User: The target is a carbonic anhydrase from Candidatus Kaiserbacteria, possibly just one domain of it, and the binder is a nanobody.

Target sequence: MSSHGTFCTVFDCMDGRTNDLVNAWCRTNFGVDHPDTITIAGCDGILISDAGERERAFKLARISAHHHGSKQAVVIGHSECAGHMVPNEQHKIDIEQATKLVAAPGIFEHVVGLFVDVRTGEIVEVCRI

Starting nanobody: QVQLVETGGGLVQAGGSLRLSCVASGGTSSIRTVGWFRQAPGKERDFVAGINLRYDRTYYQDSVKGRFTISRDNAKNTVYLQMNSLKPEDTAVYYCKALVGDVGSYSSAAVVWGRGTLVTVSS

Computed backbone of the complex, before any changes:
């Protein structure tokens, strides 16, 4: 067993209300020890709309994949997001689009889109690629 | 530092109209998103409308879509909420919220709220 454990990659907002919930989800559902978090304020919206920020995030994701062996990733959108001020249902639409963009380069074997309701702590799987 | 001040609230009859203003001051060129939220007595603060100033995209809660319009005037550093066909259930304190700073570049970013403006819609 590696002394470093196993990893996945997390594309998440910098909003601290999501991080613990998402990390627990990753440990449970991917069976990994250590999620590597790439923070993007307004994550689901920015991944779709800002090619420069998307490519910067992919540079970090490649480090997670190549140096930590991450094979799985999650893409997060959440309620009450300051960087992407939209209704919850629009978040789910944008998460699906963002997940497709993250999956397209082939960095990861699987990419899952998740919506986090910060009021209730509920996580909804939006899509899986 | 960015500061937000809401104006334009007041008492209006059902079916009437109001225009709210969210006037920004300070380092306003760094504002990326602006949203309007409302809080009725005993309820949580709920999203109403949002605008992404970089990509000029607008979003609306379903209950206000078609009645409310969010817009901006960059020369006045102001974001507006035009509220038409007002109903008693629109009664609330309305707040504007902004995200300030460079997102994703790890420079300092801040969420700024205004103090709110009361809208009362009488039947």
């Amino acid at each position: 067993m590696s002394s470093h454990g196993t990893f996945c990659t997390v594309f998440d907002c910098m909003d601290g209300r999501t991080n613990d919930l998402v990390n627990a989800w990753c440990r449970t559902n991917f069976g990994v020890d250590h999620p590597d978090t790439i923070t993007i304020a307004g994550c689901d919206g920015i991944l779709i709309s800002d090619a420069g920020e998307r490519e910067r995030a992919f540079k970090l994701a490649r480090i997670s994949a190549h140096h930590h062996g991450s094979k799985q990733a999650v893409v997060i959108g959440h309620s009450e997001c300051a960087g992407h001020m939209v209704p919850n249902e629009q978040h789910k639409i944008d998460i699906e689009q963002a997940t497709k963009l993250v999956a397209a380069p082939g960095i990861f074997e699987h990419v899952v889109g998740l919506f986090v309701d910060v009021r209730t702590g509920e996580i909804v799987e939006v899509c899986r690629i | 530092q960015v500061q937000l001040v809401e104006t334009g609230g007041g008492l209006v009859q059902a079916g009437g109209s109001l225009r709210l203003s969210c006037v920004a001051s300070g380092g306003t060129s760094s504002i990326r998103t602006v949203g309007w939220f409302r809080q009725a007595p005993g309820k949580e603060r709920d999203f109403v409308a949002g605008i992404n100033l970089r990509y000029d995209r607008t979003y609306y809660q379903d209950s206000v879509k078609g009645r409310f319009t969010i817009s901006r005037d960059n020369a006045k550093n102001t974001v507006y909420l035009q509220m038409n066909s007002l109903k008693p259930e629109d009664t609330a304190v309305y707040y504007c919220k902004a995200l300030v700073g460079d997102v994703g570049s790890y420079s300092s970013a801040a969420v700024v709220w205004g103090r709110g403006t009361l809208v009362t819609v009488s039947s």

What is the site like?

Model: It combines helices, a strand and loops. The target's A82 to P87 loop offers mostly nonpolar surface, while D50 and R119 offer charges. Nanobody framework residues F37 and F47 rest on that loop, and E44 pairs with target R119. Numbering is sequential along each chain rather than by an antibody scheme. All structures and outcomes here are computed, so experiments might show different effects.

User: The first trial changes the nanobody by T33->N + G35->K + Y55->E + A98->P. What do those residues touch?

Model: In CDR1, T33 hydrogen-bonds to the backbone of target A82. G35 and CDR3's A98 graze target M85, and CDR2's Y55 packs and hydrogen-bonds against target S49 and D50. The variant comes out behind in the prediction, with no reliable placement, so the start remains the working design. Glutamate near target D50 could be repelled, and lysine may crowd M85.

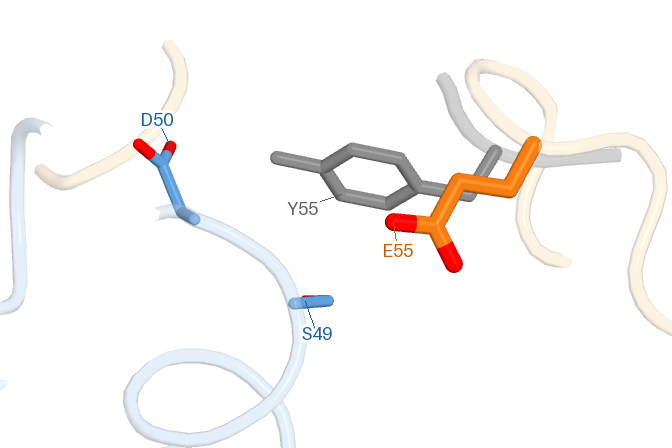
Y55->E beside target S49 and D50, with the old side chain gray, the new one orange and target residues blue. Here and below, any dashes link polar atoms that lie close in one sampled model; the text goes by what most predictions agree on, which may be fewer bonds.

User: What about R54->K + A98->V + G104->L + A109->L?

Model: R54 forms a salt bridge with target D50. A98 and G104 only brush target M85 and R56, respectively, and A109 has no stable partner. This set is expected to enhance affinity and becomes the working design. K54 keeps the bridge and V98 stays peripheral, while L104 packs against target R56 and L109 against M14 and A41. Nanobody R32 gains a bridge to D50, though T33 loses its hydrogen bond and D102 nears the like-charged target E53. The added nonpolar contact from CDR3 plausibly helps.

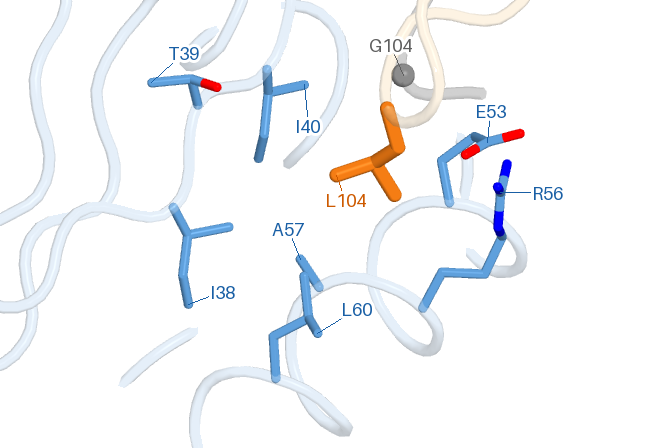
G104->L with target I40, E53, R56 and their neighbors.

User: How does T33->V + L99->M + S108->N do?

Model: T33 now lies against target G83 and M85, L99 against A41 and G83, and S108 makes no lasting contact. The modelled interaction gets weaker, so the set is dropped. M99 adds target A82 and L104 reaches E53, but V33 loses G83, V103 loses I40 and L109 loses A41. N108 stays unengaged. The lost packing may outweigh the gains.

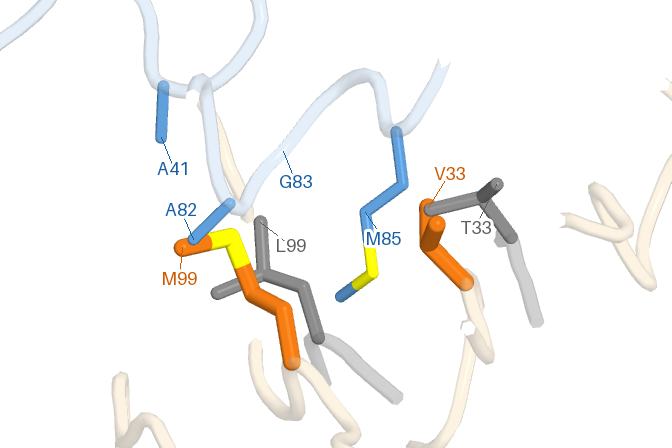
L99->M and T33->V near target A41, A82, G83 and M85.

User: And Y59->Q + V103->S + Y106->R?

Model: CDR2's Y59 rests on target V86 and Q90. V103 nestles among target I40, A41, I46 and E53, with a backbone hydrogen bond to A41. Y106 packs against target M14 and T39, hydrogen-bonding to the latter's side chain and backbone. The calculation strongly disfavors this variant and finds no dependable binding arrangement. Replacing these greasy or aromatic groups with polar ones probably strips away too much packing.

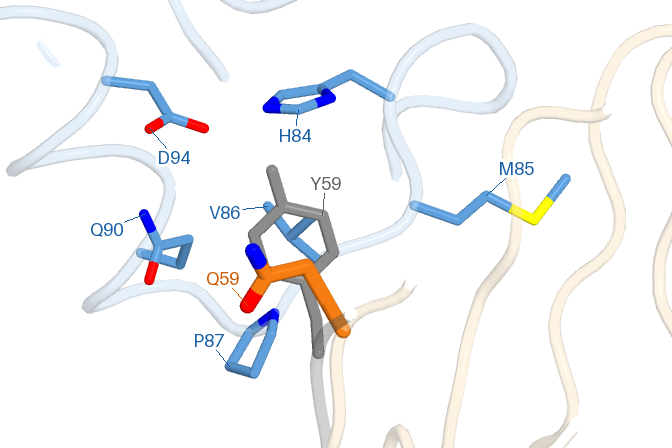
Y59->Q near target V86, P87 and Q90.

User: What happens with N52->H + Y59->K + L104->R?

Model: N52 just reaches target S49, Y59 covers V86 and Q90, and L104 leans on R56. The variant falls far behind in the prediction, and its position on the target is uncertain. Arginine would bring positive charge up to target R56, and lysine may cover V86 less well than a ring.

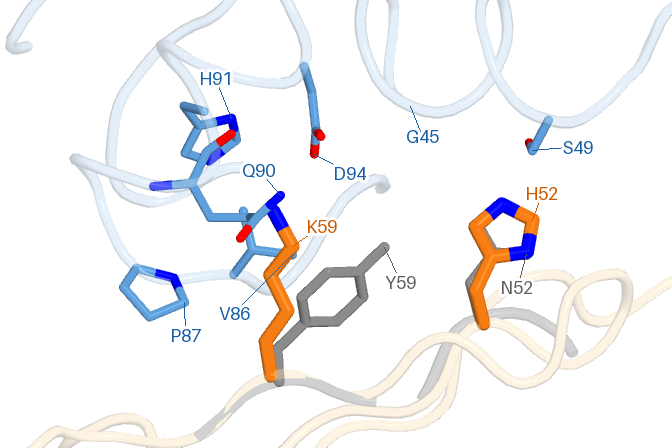
Y59->K and N52->H with target S49, V86 and Q90.

User: Take R32->Y + N52->T + Y106->S.

Model: R32 packs against target I46 and bridges to D50 and E53. N52 skims target S49, and Y106 holds M14 and T39. These substitutions are expected to reduce affinity sharply, and no credible complex emerges. Tyrosine cannot supply arginine's charge, and serine is probably too short to put its hydroxyl where Y106 does.

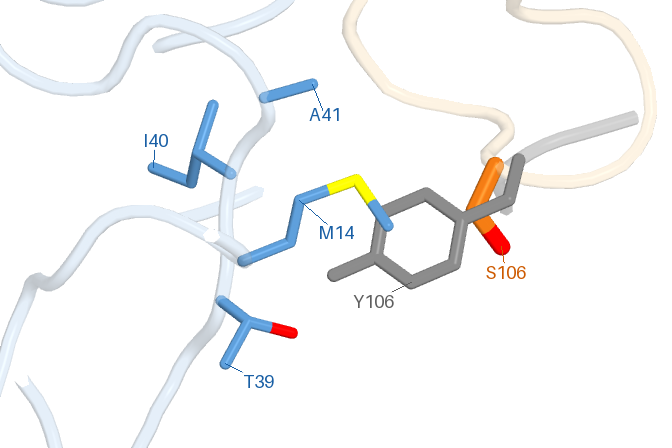
Y106->S beside target M14, T39, I40 and A41.

User: How about G35->A + L99->M + L109->I?

Model: G35 is at the edge of target M85, L99 touches A41 and G83, and L109 touches M14 and A41. The modelled interaction gets much weaker, without a trustworthy pose. The contacts don't explain so large an effect from such mild changes, although position 35 may lack room for a side chain.

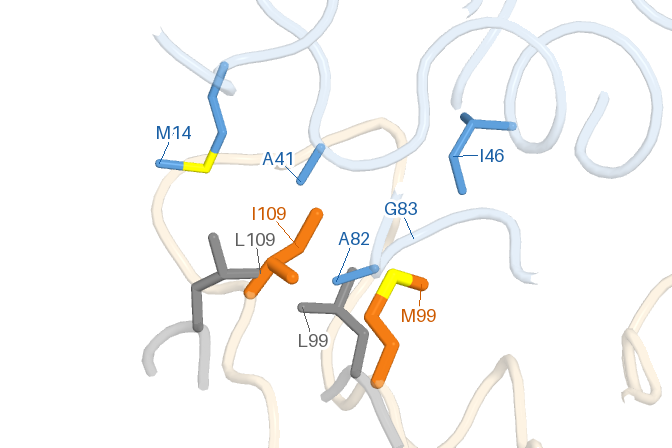
L99->M and L109->I near target M14, A41, A82 and G83.

User: What does G35->S + K54->H + V103->L do?

Model: G35 grazes target M85, K54 pairs with D50, and V103 sits by I40, A41, I46 and E53. This combination is heavily disfavored by the calculation, which cannot place it with confidence. A mostly neutral histidine would weaken the salt bridge, and serine or leucine may fit poorly.

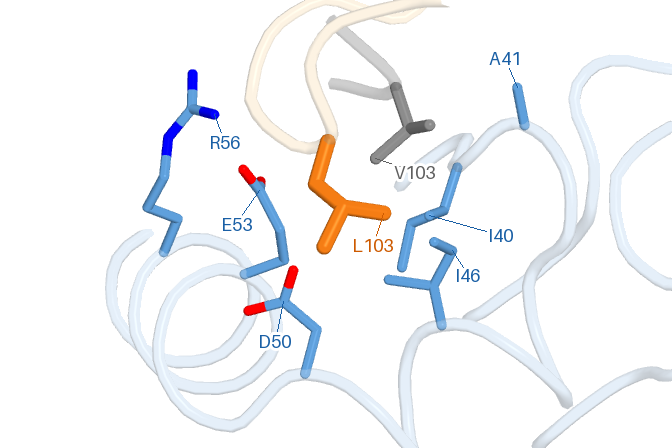
V103->L among target I40, A41, I46 and E53.

User: What of T33->V + D56->G + L99->M?

Model: T33 contacts target G83 and M85, and L99 contacts A41 and G83. Nanobody D56, in CDR2, has no regular partner. The set comes out ahead in the prediction and is now the working design. V33 keeps G83 but not M85, M99 adds A82, and G56 stays clear of the target. The same valine and methionine fared worse alongside S108->N, so context matters. Glycine might relax CDR2 or remove an unhelpful charge, but the contacts don't settle it.

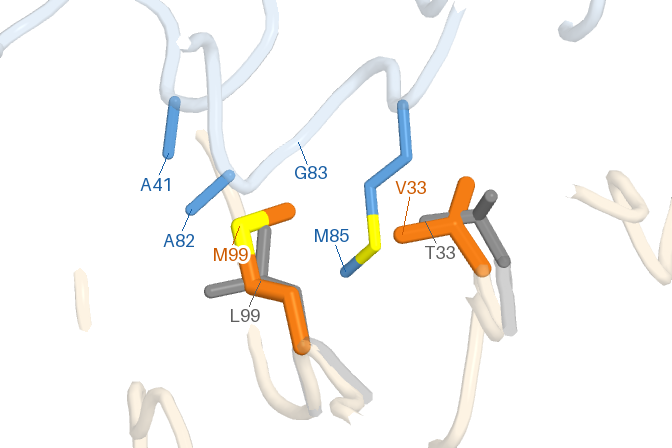
L99->M and T33->V with target A41, A82, G83 and M85.

User: Consider Y59->M + M99->T + L104->W.

Model: Y59 lies on target V86 and Q90, M99 spans A41, A82 and G83, and L104 meets R56. A steep drop in affinity is predicted, with no well-defined complex. Threonine may be too short to span that patch, tryptophan too bulky, and methionine a poor stand-in for a flat ring.

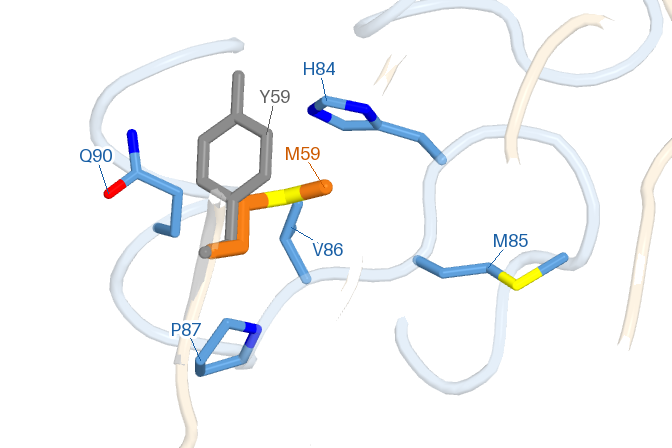
Y59->M beside the target's H84 to P87 stretch and Q90.

User: And G50->M + Y55->D + Y59->N?

Model: Nanobody G50 lightly touches target M85. Y55 now packs against target I48 and S49 and hydrogen-bonds to target Q97, while Y59 still covers V86 and Q90. The variant trails by a wide margin in the prediction and finds no convincing placement. Methionine could collide with target M85, and CDR2 gives up aromatic surface.

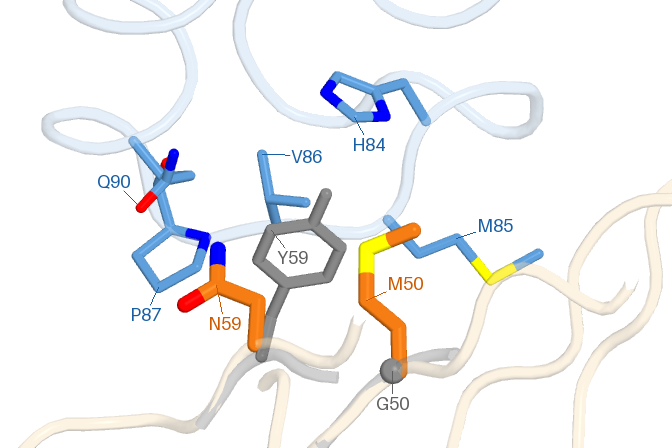
Y59->N and G50->M near target M85, V86 and Q90.

User: Where does Y59->Q + Y106->R + V111->L land?

Model: Y59 contacts target V86 and Q90, Y106 contacts M14 and T39, and CDR3's V111 contacts A82. The modelled interaction weakens greatly, leaving the pose unresolved. Both tyrosine substitutions also appear in the fourth trial. Here V103 is intact, which suggests that keeping it cannot make up for them, though leucine may add a cost.

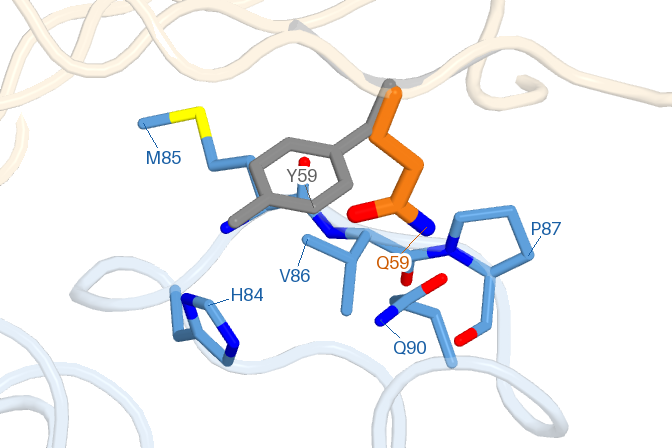
Y59->Q with target H84, M85, V86, P87 and Q90.

User: What about V34->F + G35->D + K97->F + V111->I?

Model: V34 and G35 border target M85, nanobody K97 packs against A82 and M85, and V111 against A82. The calculation disfavors this set by a large margin and gives no reliable complex. New rings could crowd the target loop, and aspartate would put a charge beside nonpolar M85.

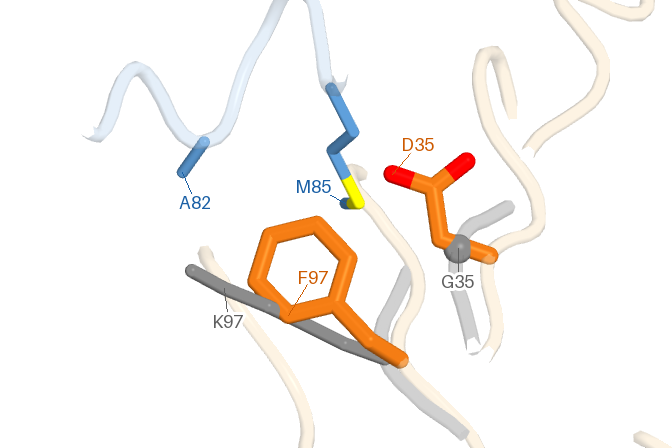
K97->F and G35->D near target A82 and M85.

User: How does Y55->G + V103->M + S108->N fare?

Model: Y55 touches target I48, S49 and Q97, V103 touches I40, A41, I46 and E53, and S108 has no steady partner. The calculation favors this set, making it the working design. G55 and N108 make no stable contact. M103 keeps the backbone bond to target A41 and packs against A41, I46 and G83. Y59 gains target H84, and L104 and Y106 gain I40, while R32 loses I46. Flexible methionine may let CDR3 settle more closely, and Y55 appears dispensable here.

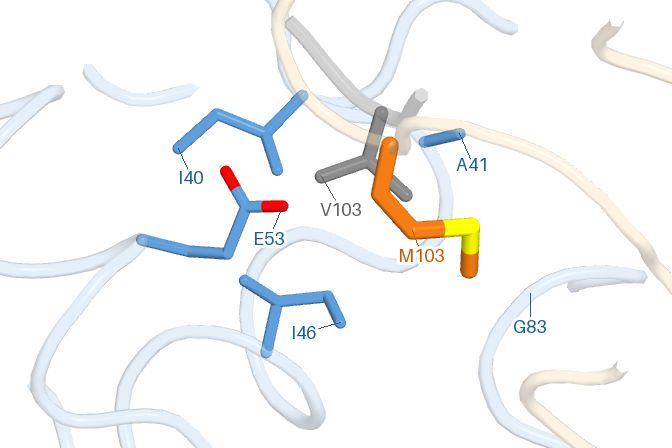
V103->M among target I40, A41, I46, E53 and G83.

User: And K54->R + M99->L + L104->G + Y106->F?

Model: K54 pairs with target D50, M99 covers A41, A82 and G83, and L104 touches I40 and R56. Y106 packs against target M14, T39 and I40, hydrogen-bonding to the last two. Affinity is expected to fall substantially, and no pose is convincing. Apart from phenylalanine, these substitutions restore starting residues. Losing leucine's packing together with tyrosine's hydroxyl probably loosens CDR3.

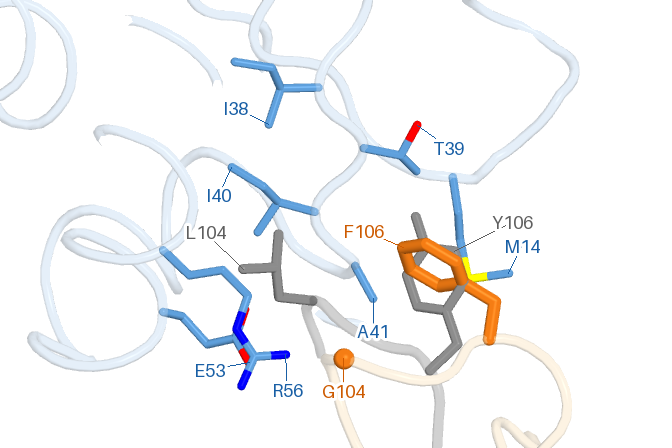
Y106->F and L104->G near target M14, T39, I40 and R56.

User: What comes of D102->G + S105->N + Y106->F?

Model: D102 bridges to target R56 but sits near the like-charged E53. S105 brushes R56, and Y106 grips M14, T39 and I40. This variant comes out far behind in the prediction. G102 and N105 have no lasting contacts, and F106 retains only packing against T39. Nanobody V33 gains target M85, but R32 loses its bridge to E53, and K54 and M103 lose some packing. The missing hydrogen bonds and salt bridges are the likely cause.

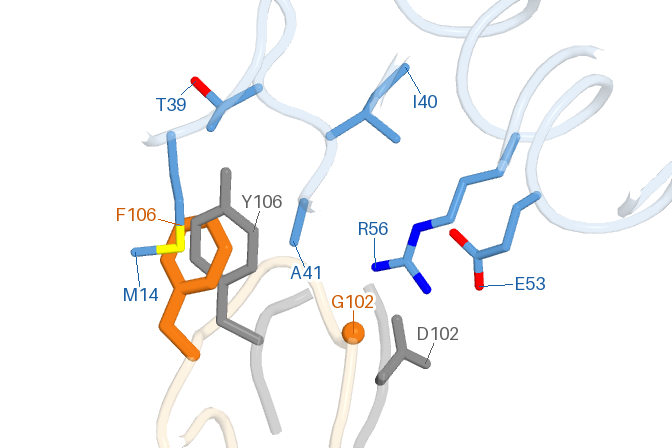
Y106->F and D102->G with target M14, T39, I40, E53 and R56.

User: Which design is best overall, and what does this target want?

Model: The best carries T33->V + R54->K + Y55->G + D56->G + A98->V + L99->M + V103->M + G104->L + S108->N + A109->L. It is far ahead of the start in the prediction, with a confidently modelled interface.

Its sequence: QVQLVETGGGLVQAGGSLRLSCVASGGTSSIRVVGWFRQAPGKERDFVAGINLKGGRTYYQDSVKGRFTISRDNAKNTVYLQMNSLKPEDTAVYYCKVMVGDMLSYSNLAVVWGRGTLVTVSS

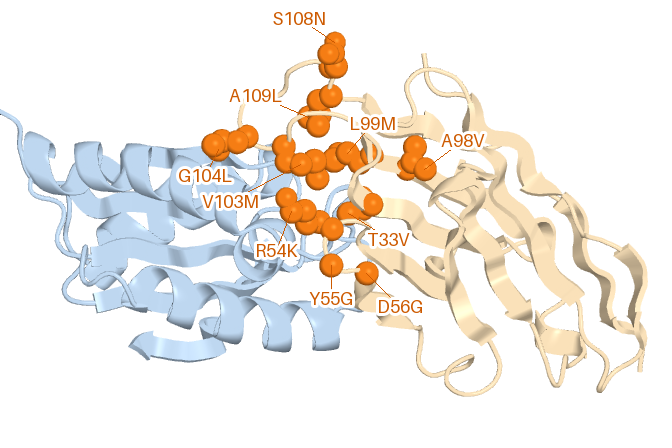
The whole final complex, with the target pale blue, the nanobody pale orange and side chains that differ from the start as orange spheres.

Since substitutions always come in groups, single-position preferences are inferences. The predictions favor a nonpolar CDR3 over target M14, I40, A41, I46 and G83, with methionines at 99 and 103 and leucines at 104 and 109. Nanobody position 106 appears to need tyrosine's ring and hydroxyl against target T39 and I40. Aromatic F37, F47 and Y59 cover the target's H84 to P87 stretch. Positive R32 and K54 suit the acidic target patch of D50 and E53, while negative D102 and E44 meet target R56 and R119.

The predictions argue against replacing nanobody Y59 or Y106, adding a side chain at G35, putting bulk near target M85, or removing the charges that form those salt bridges.